# Side-chain edits in a nanobody against an Actinomycetes cupin

The site on this cupin type-2 domain-containing protein from Actinomycetes posed a problem of mixed chemistry. Its strands presented aromatic and aliphatic side chains alongside a glutamate, and its loops were rich in aspartate and proline. A binder had to cover the nonpolar surface without leaving charged groups buried and unpaired. All structures and binding outcomes described here were computed, not measured.

Target sequence: MTDPRLTATGDPDAPPGIGWDVIDLPGAPFTVARLSVAPGCTTPIDSHAVTEVWVVARGSGELRYDGAAGIRLTEGDAVRFVPPRTHQLVNDGTETMVVHSVYWLDAR

Starting nanobody (VHH) sequence: QVQLQESGGGLVQAGGSLRLSCVASGRSLKRDVMVWFRQAPGKERKFVAAIIGDSTDYAESVKGRFTISRDNAKNTVHLQMNSLKPEDTAVYYCHSYRLHIGLEYWGKGTQVTVSS

Co-folded model of the target and the binder:
């Protein structure tokens, strides 16, 4: 391989203000993606079969997790979501919030 | 408009095999988490198997007997069910979603009946 950089591609179905850019990794037991949330925007409430980790790369916002009071996230923070708990990210700031996501299916 | 359609169910004797298919129209399944659920009469819908990319997961009760797979060229997900038992009797549902964008879809289900 002469260029180790990977390409992320966007999701045309993402709602306004939300970017979901996925890196396909054939053969890997996980997927890497990037979530972008524009200022004033909120992600849909999400609950899923996969285990997911976020690492905040830029900006800050409020995490709403499984009905709990909001949790403030800032650059460098990491969180883990396990099925089936719900989560939602609120960007109440003035800059785009960027979160790197790694997700996978756990063996049961 | 997205639709999922299951097929391949039927009546089979214990120890037999069935192969379920779920074909999508209106959307590529390549990036979706695809899940098979099943629901026996009077019971809750229960997880059976899931696939995203090359990663798979199975309920403990079906490990070693069922295999989930995907054919992206045909926009289809399969569930190969071997060594079937009467307790596998249920309606099997195909489910599709993508993380964080708020879209999910369900098929209508296909009946699997395993006779002793």
């Amino acid at each position: 391989m002469t260029d180790p950089r990977l390409t992320a591609t966007g999701d045309p179905d993402a709602p306004p203000g939300i970017g979901w850019d996925v890196i396909d990794l054939p053969g890997a037991p996980f997927t890497v993606a990037r979530l972008s949330v524009a200022p004033g925007c909120t992600t849909p409430i999400d609950s899923h079969a996969v285990t997911e980790v976020w690492v905040v790369a830029r900006g800050s916002g409020e995490l709403r997790y499984d009905g709990a009071a909001g949790i403030r996230l800032t650059e460098g923070d990491a969180v883990r979501f396990v099925p089936p708990r719900t989560h939602q990210l609120v960007n109440d700031g003035t800059e785009t919030m960027v979160v790197h996501s790694v997700y996978w299916l756990d063996a049961r | 408009q997205v639709q999922l359609q299951e097929s391949g169910g039927g009546l089979v004797q214990a120890g037999g095999s069935l192969r379920l298919s779920c074909v999508a129209s209106g959307r590529s399944l390549k990036r979706d988490v695809m899940v098979w659920f099943r629901q026996a009469p009077g019971k809750e819908r229960k997880f059976v198997a899931a696939i995203i990319g090359d990663s798979t997961d199975y309920a403990e009760s079906v490990k070693g007997r069922f295999t989930i797979s995907r054919d992206n060229a045909k926009n289809t997900v399969h569930l190969q069910m071997n060594s079937l038992k009467p307790e596998d009797t249920a309606v099997y549902y195909c489910h599709s979603y993508r993380l964080h964008i708020g879209l999910e879809y369900w098929g209508k289900g296909t009946q699997v009946t395993v006779s002793s």

Residues were numbered sequentially along each chain, not by an antibody scheme, and all edits were made in the binder. In the starting design, CDR1 lay against target T9, V22 and D24, CDR2 covered target Y103 and L105, and CDR3 reached target W20 and its surroundings. This design was the first running best.

## R31I/D54G

R31I/D54G left predicted affinity about the same and was not kept. In CDR1, R31 had hydrogen-bonded to target T9 and G10 and rested against T9 and V22, whereas isoleucine retained only V22. In CDR2, glycine exchanged the bond from D54 to target G27 for a backbone hydrogen bond with target A28. Neither original side chain appeared essential.

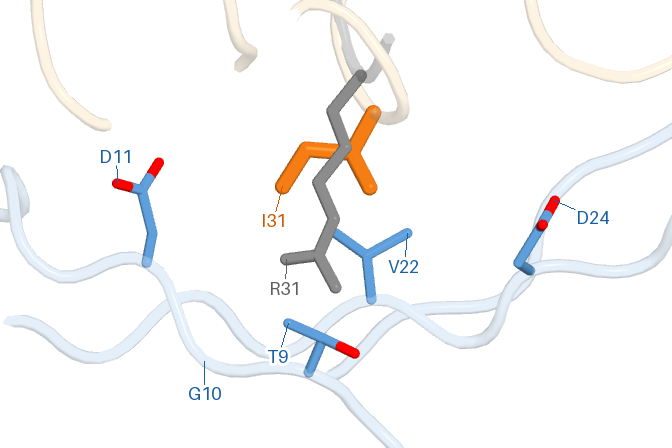
R31I is shown near target T9, G10 and V22, with the old side chain gray, the new one orange and target residues blue. Only one of the repeated predictions is pictured each time, with dashes for its possible hydrogen bonds; the text goes by what most predictions agree on, which may be fewer bonds.

## S55M/I101M

The S55M/I101M mutant was neither a better nor a poorer predicted binder, so the starting design remained the running best. In CDR2, S55 had only grazed the target, while methionine spread across target P29, F30, W104 and L105. In CDR3, M101 preserved the isoleucine's contacts with target A14, P15 and W20, but not D13. Losses elsewhere, including binder V33 against target V50, may have offset the added nonpolar contact.

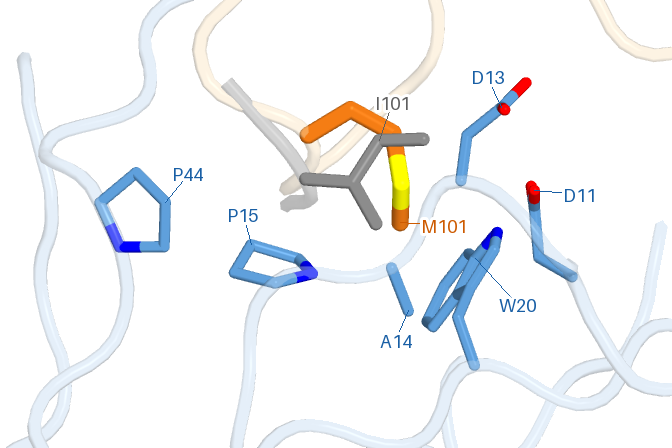
I101M is shown with target D13, A14, P15 and W20.

## Y97I/L99Y

Y97I/L99Y was predicted to diminish binding and was discarded. Within CDR3, Y97 had leaned on target H48 and hydrogen-bonded to the backbone of target A49, but isoleucine found no lasting partner. L99 had nestled among target W20, H48, V50 and Y103, of which tyrosine kept only H48 and V50. A flat, hydroxyl-tipped ring may have fitted this largely nonpolar space less well than leucine, although either edit could have been responsible.

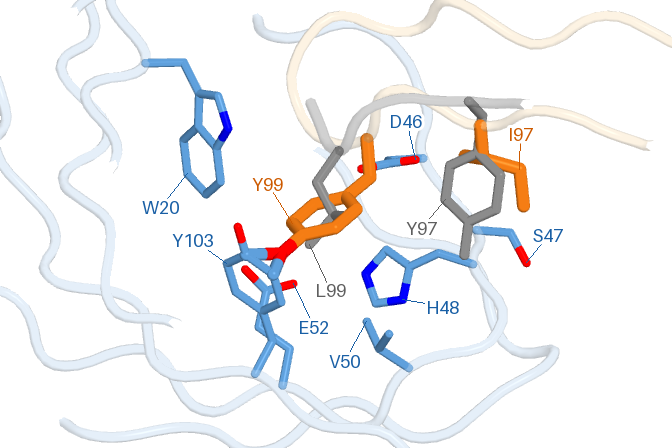
Y97I and L99Y are shown with target W20, H48, V50 and Y103.

## A50L/H100F

With A50L/H100F, predicted affinity was essentially unchanged, and the running best stood. Leucine in CDR2 met target L105, as alanine had. In CDR3, phenylalanine gave up the histidine's side-chain hydrogen bonds to target D46 and E52. It kept the backbone bond to D46, stayed against target W20, L35 and W54, and also reached I18 and T43. Extra nonpolar contact plausibly compensated for the lost polar bonds.

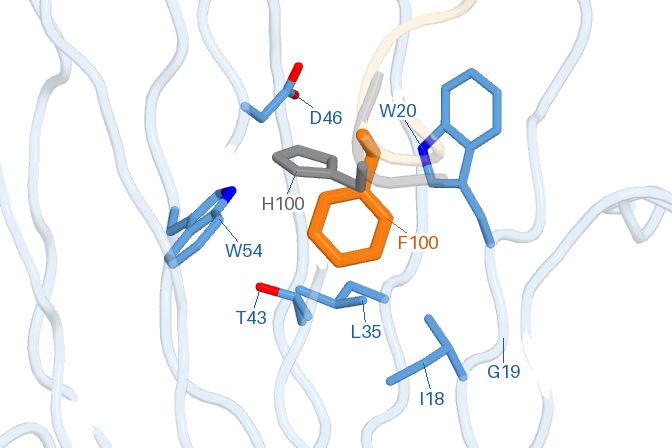
H100F is shown with target I18, W20, L35, T43, D46 and W54.

## R27K/L103K

R27K/L103K made no appreciable difference to predicted binding and was not carried forward. R27 in CDR1 had skimmed target D13, and L103 in CDR3 had rested against it. Neither lysine formed a persistent contact, suggesting that a flexible positive side chain near this acidic loop was not enough to secure a salt bridge.

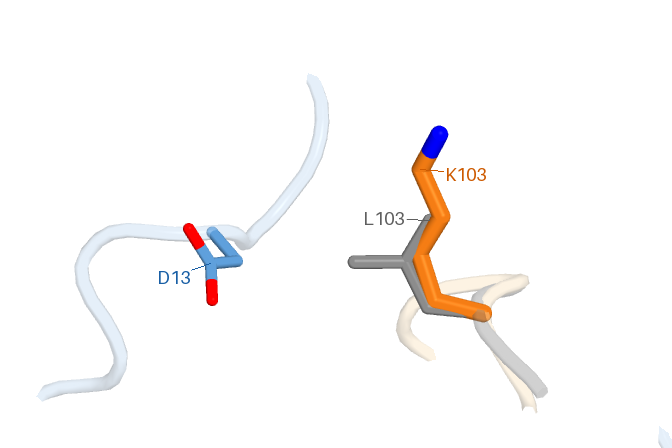
L103K is shown with target D13.

## D57V/L99S

The D57V/L99S mutant was a poorer predicted binder than the running best and was dropped. In CDR2, valine still touched target L105 but lost the aspartate's salt bridge with target R108. Serine at binder position 99 only brushed target W20, H48 and V50 and no longer reached Y103. It probably left the leucine's space underfilled, though that cost could not be separated from the lost charge pair.

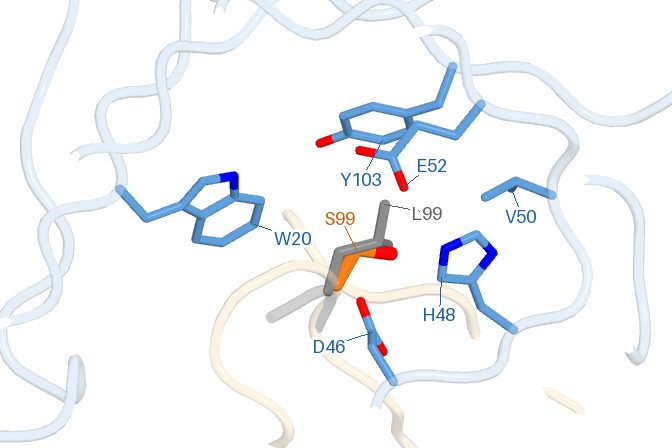
L99S is shown with target W20, H48, V50 and Y103.

## S55L/H100R

Predicted affinity was lower for S55L/H100R, and neither edit was retained. L55 in CDR2 settled against target P29, F30 and L105, much as methionine had. R100 in CDR3 formed salt bridges with target D46 and E52 and a hydrogen bond with target H87, but lost the histidine's contact with target W54. Stripping water from a long, charged side chain may have cost more than these bonds returned, although a penalty from L55 was not excluded.

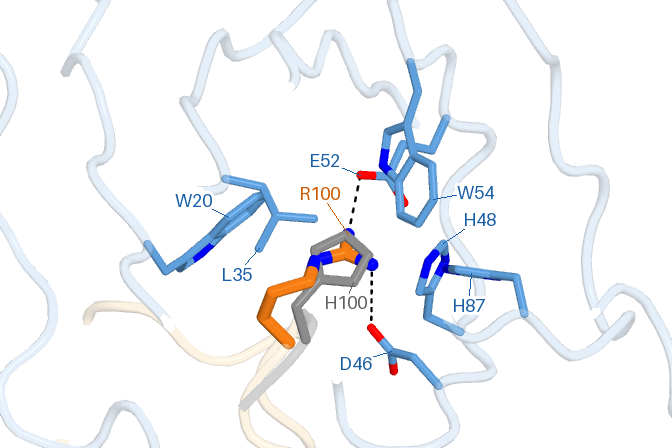
H100R is shown with target W20, D46, E52, W54 and H87.

## K30R/T56V

K30R/T56V gave a comparable predicted binder and did not replace the running best. In CDR1, arginine reproduced the lysine's salt bridge with target D24. In CDR2, valine remained at the fringe of target L105, like the similarly shaped threonine. Both edits largely preserved the existing interface.

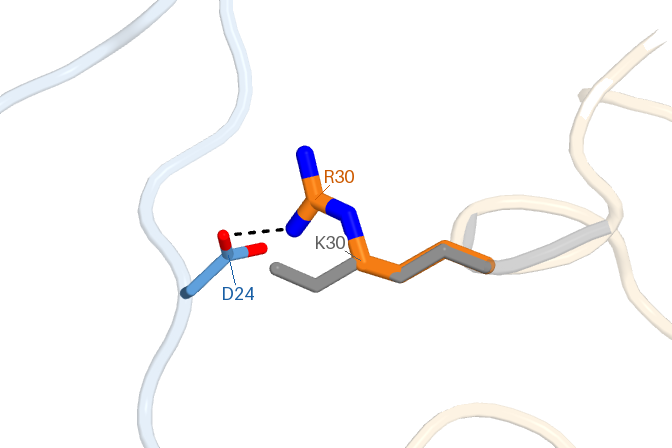
K30R is shown with target D24.

## K30L/R31Q

The CDR1 edits K30L/R31Q were predicted neither to boost nor to diminish binding, and were set aside. Leucine forfeited the salt bridge with target D24. Glutamine kept part of the arginine's role, bonding to the backbone of target T9 and touching T9 and V22. New contacts elsewhere, including a salt bridge from binder R27 to target D11, may have balanced the losses.

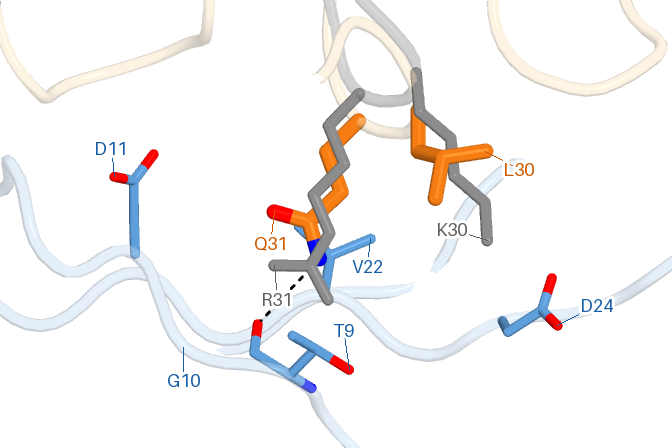
K30L and R31Q are shown with target T9, D11, V22 and D24.

## A50V/Y97L

Predicted affinity held roughly level with A50V/Y97L, leaving the starting design in place. The new valine in CDR2 maintained contact with target L105. In CDR3, L97 stayed against target H48 without the tyrosine's hydrogen bond to target A49. That bond therefore seemed dispensable, and leucine held a contact that isoleucine had not held in the Y97I/L99Y mutant.

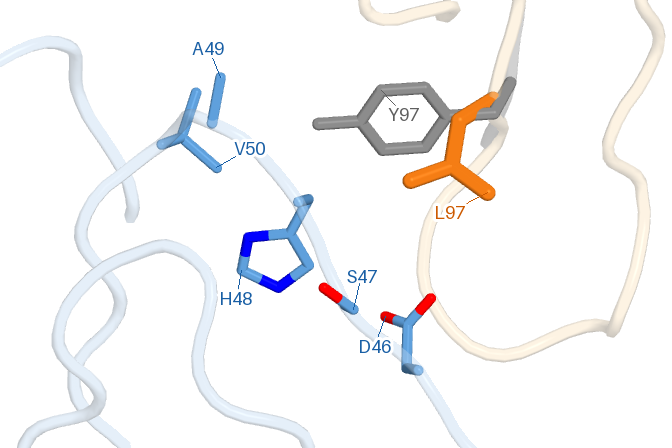
Y97L is shown with target H48, A49 and V50.

## I52V/I101N

I52V/I101N was predicted to boost binding and became the running best. In CDR2, the smaller valine still met target Y103 and L105. In CDR3, asparagine traded the isoleucine's contacts with target D13, A14, P15 and W20 for hydrogen bonds to target D11 and the backbone of D13. Meanwhile, binder R31 lost its bonds to the backbone of target T9 and G10.

A compact amide can donate hydrogen bonds to an acidic loop that a hydrocarbon side chain can only cover. This offered a plausible explanation, but neither edit was tested alone.

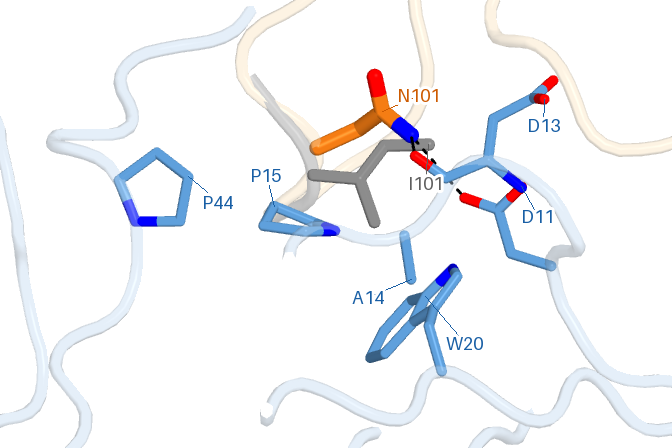
I101N is shown with target D11, D13, A14, P15 and W20.

## R31I/G102D

Adding R31I/G102D produced a better predicted binder, and both edits joined I52V/I101N in the running best. R31 in CDR1 had been left bonding to target T9 and touching target V22, while isoleucine lay against T9, D11 and V22. In CDR3, aspartate made firmer contact with target P44 than glycine had. Binder K30 also gained a hydrogen bond to target T9.

R31I had brought no gain when paired with D54G. Arginine may have become easier to replace once its bonds to the target backbone were gone, or the accompanying edits may have made the difference.

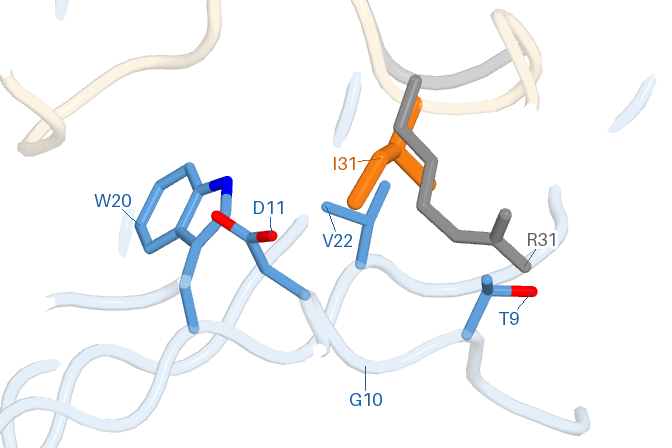
R31I is shown with target T9, D11 and V22.

## D57E/D102S

D57E/D102S roughly matched the running best in predicted affinity and was not adopted. In CDR2, the longer glutamate kept contact with target L105 and extended to target D106. In CDR3, serine only skirted target P44. The result argued against a strict need for aspartate at binder position 102, unless E57 had masked its loss.

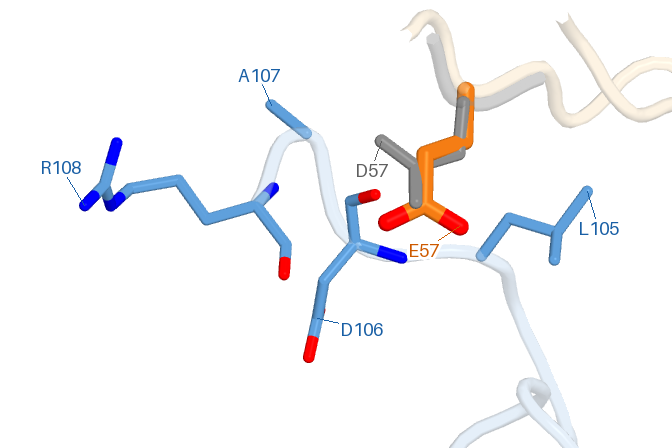
D57E is shown with target L105, D106, A107 and R108.

## H100Y/N101F

The CDR3 mutant H100Y/N101F had lower predicted affinity and was not kept. Tyrosine retained the histidine's contacts and added others, including hydrogen bonds to target W54 and H87. Phenylalanine rested on target D13 but could not reproduce the asparagine's hydrogen bonds to D11 and D13. Their loss may have outweighed any benefit from tyrosine, or the larger ring at position 100 may itself have been a strained fit.

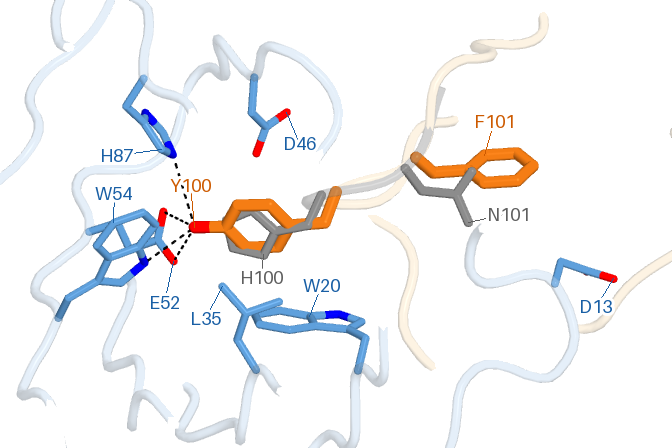
H100Y and N101F are shown with target D13, W20, E52, W54 and H87.

## D57F/Y97V

D57F/Y97V gave a far poorer predicted binder and was rejected. In the running best, D57 in CDR2 had touched target L105, and Y97 in CDR3 had touched target H48. The mutant could not be placed reliably on the target, so no new contacts were available to explain the large drop. Added bulk at position 57 and a short, β-branched side chain at position 97 were both possible causes.

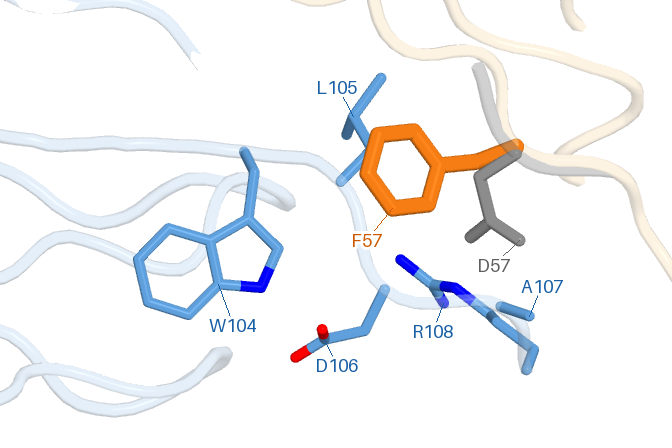
D57F is shown near target W104, L105, D106 and R108, with the mutant superimposed on the earlier design's pose.

## Y58W/N101W

Y58W/N101W was predicted to diminish binding, and the running best was retained. In CDR2, a glancing contact from Y58 to target R108 gave way to W58 lying against target A107. In CDR3, W101 kept a hydrogen bond to target D11 and spread over target D13, A14, P15, I18, W20 and P44, but lost the bond to the D13 backbone. Binder Y97, L99 and H100 lost contact with target H48, E52 and L35, respectively, suggesting that the bulky indole had disturbed the seating of its own loop. The share of Y58W was unresolved.

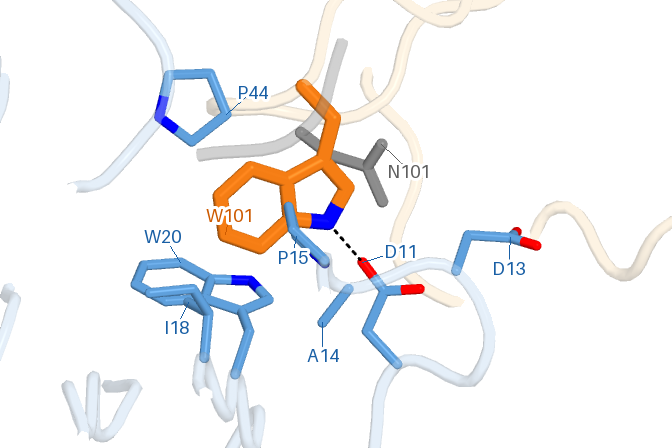
N101W is shown with target D11, D13, P15, I18, W20 and P44.

## V52G/D57G

The CDR2 edits V52G/D57G left predicted affinity about where it was and were not taken up. V52 had met target Y103 and L105, and D57 had met L105, whereas the glycines made only marginal contact. Binder S55 gained a hydrogen bond to the backbone of target P29. Either the removed side chains had contributed little, or a more flexible loop had compensated.

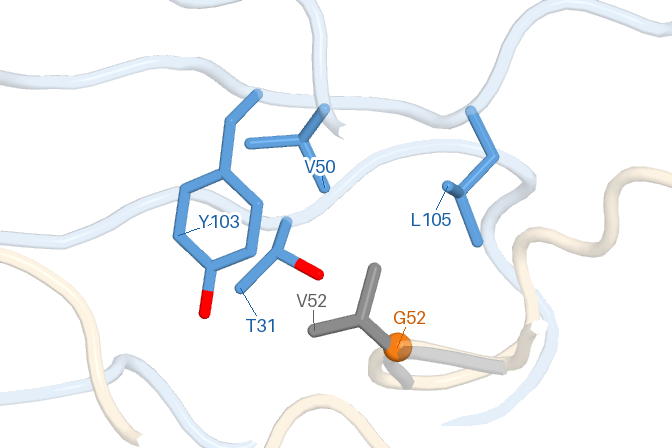
V52G is shown with target T31, V50, Y103 and L105.

## R31I/I52V/I101N/G102D

The best design overall carried R31I/I52V/I101N/G102D. It was a far better predicted binder than the starting nanobody, and its interface was modelled with confidence.

Final sequence: QVQLQESGGGLVQAGGSLRLSCVASGRSLKIDVMVWFRQAPGKERKFVAAIVGDSTDYAESVKGRFTISRDNAKNTVHLQMNSLKPEDTAVYYCHSYRLHNDLEYWGKGTQVTVSS

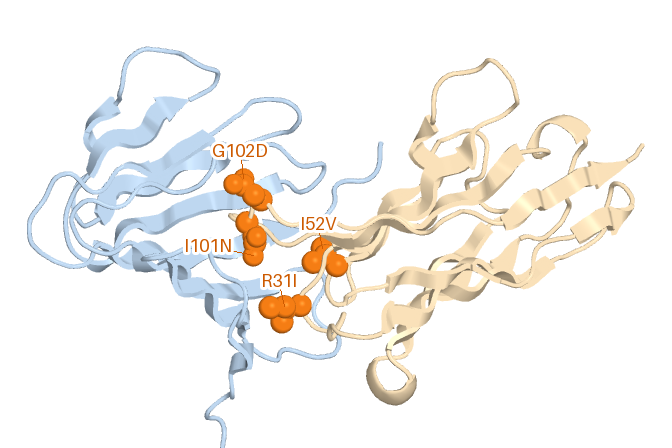
The whole final complex is shown with the target pale blue, the binder pale orange and the side chains that differ from the start as orange spheres.

Because edits came in pairs, the preferences of single positions remained inferences. The predictions favored an interface carried by binder positions 99 to 101 in CDR3. At 99 they favored leucine, seated among target W20, H48, V50 and Y103. At 100 they favored a modest ring, histidine or phenylalanine, against target W20, L35 and W54, with a backbone hydrogen bond to target D46. At 101 they favored asparagine, a small hydrogen-bond donor for target D11 and D13.

Around this core, the predictions accepted tyrosine or leucine at binder position 97, against target H48. Once V52 and N101 were present, they favored binder I31 against target V22 together with binder D102 beside target P44, though serine also seemed tolerated at 102. The salt bridge from binder position 30 appeared optional, and CDR2 accepted glycine at 52, 54 and 57.

The predictions disfavored mutants carrying serine or tyrosine at binder position 99, arginine or tyrosine at 100, large aromatics at 101, or β-branched residues at 97, especially valine combined with phenylalanine at 57. Overall, they favored compact side chains matched to the local polarity of the target over larger ones that merely touched more of it.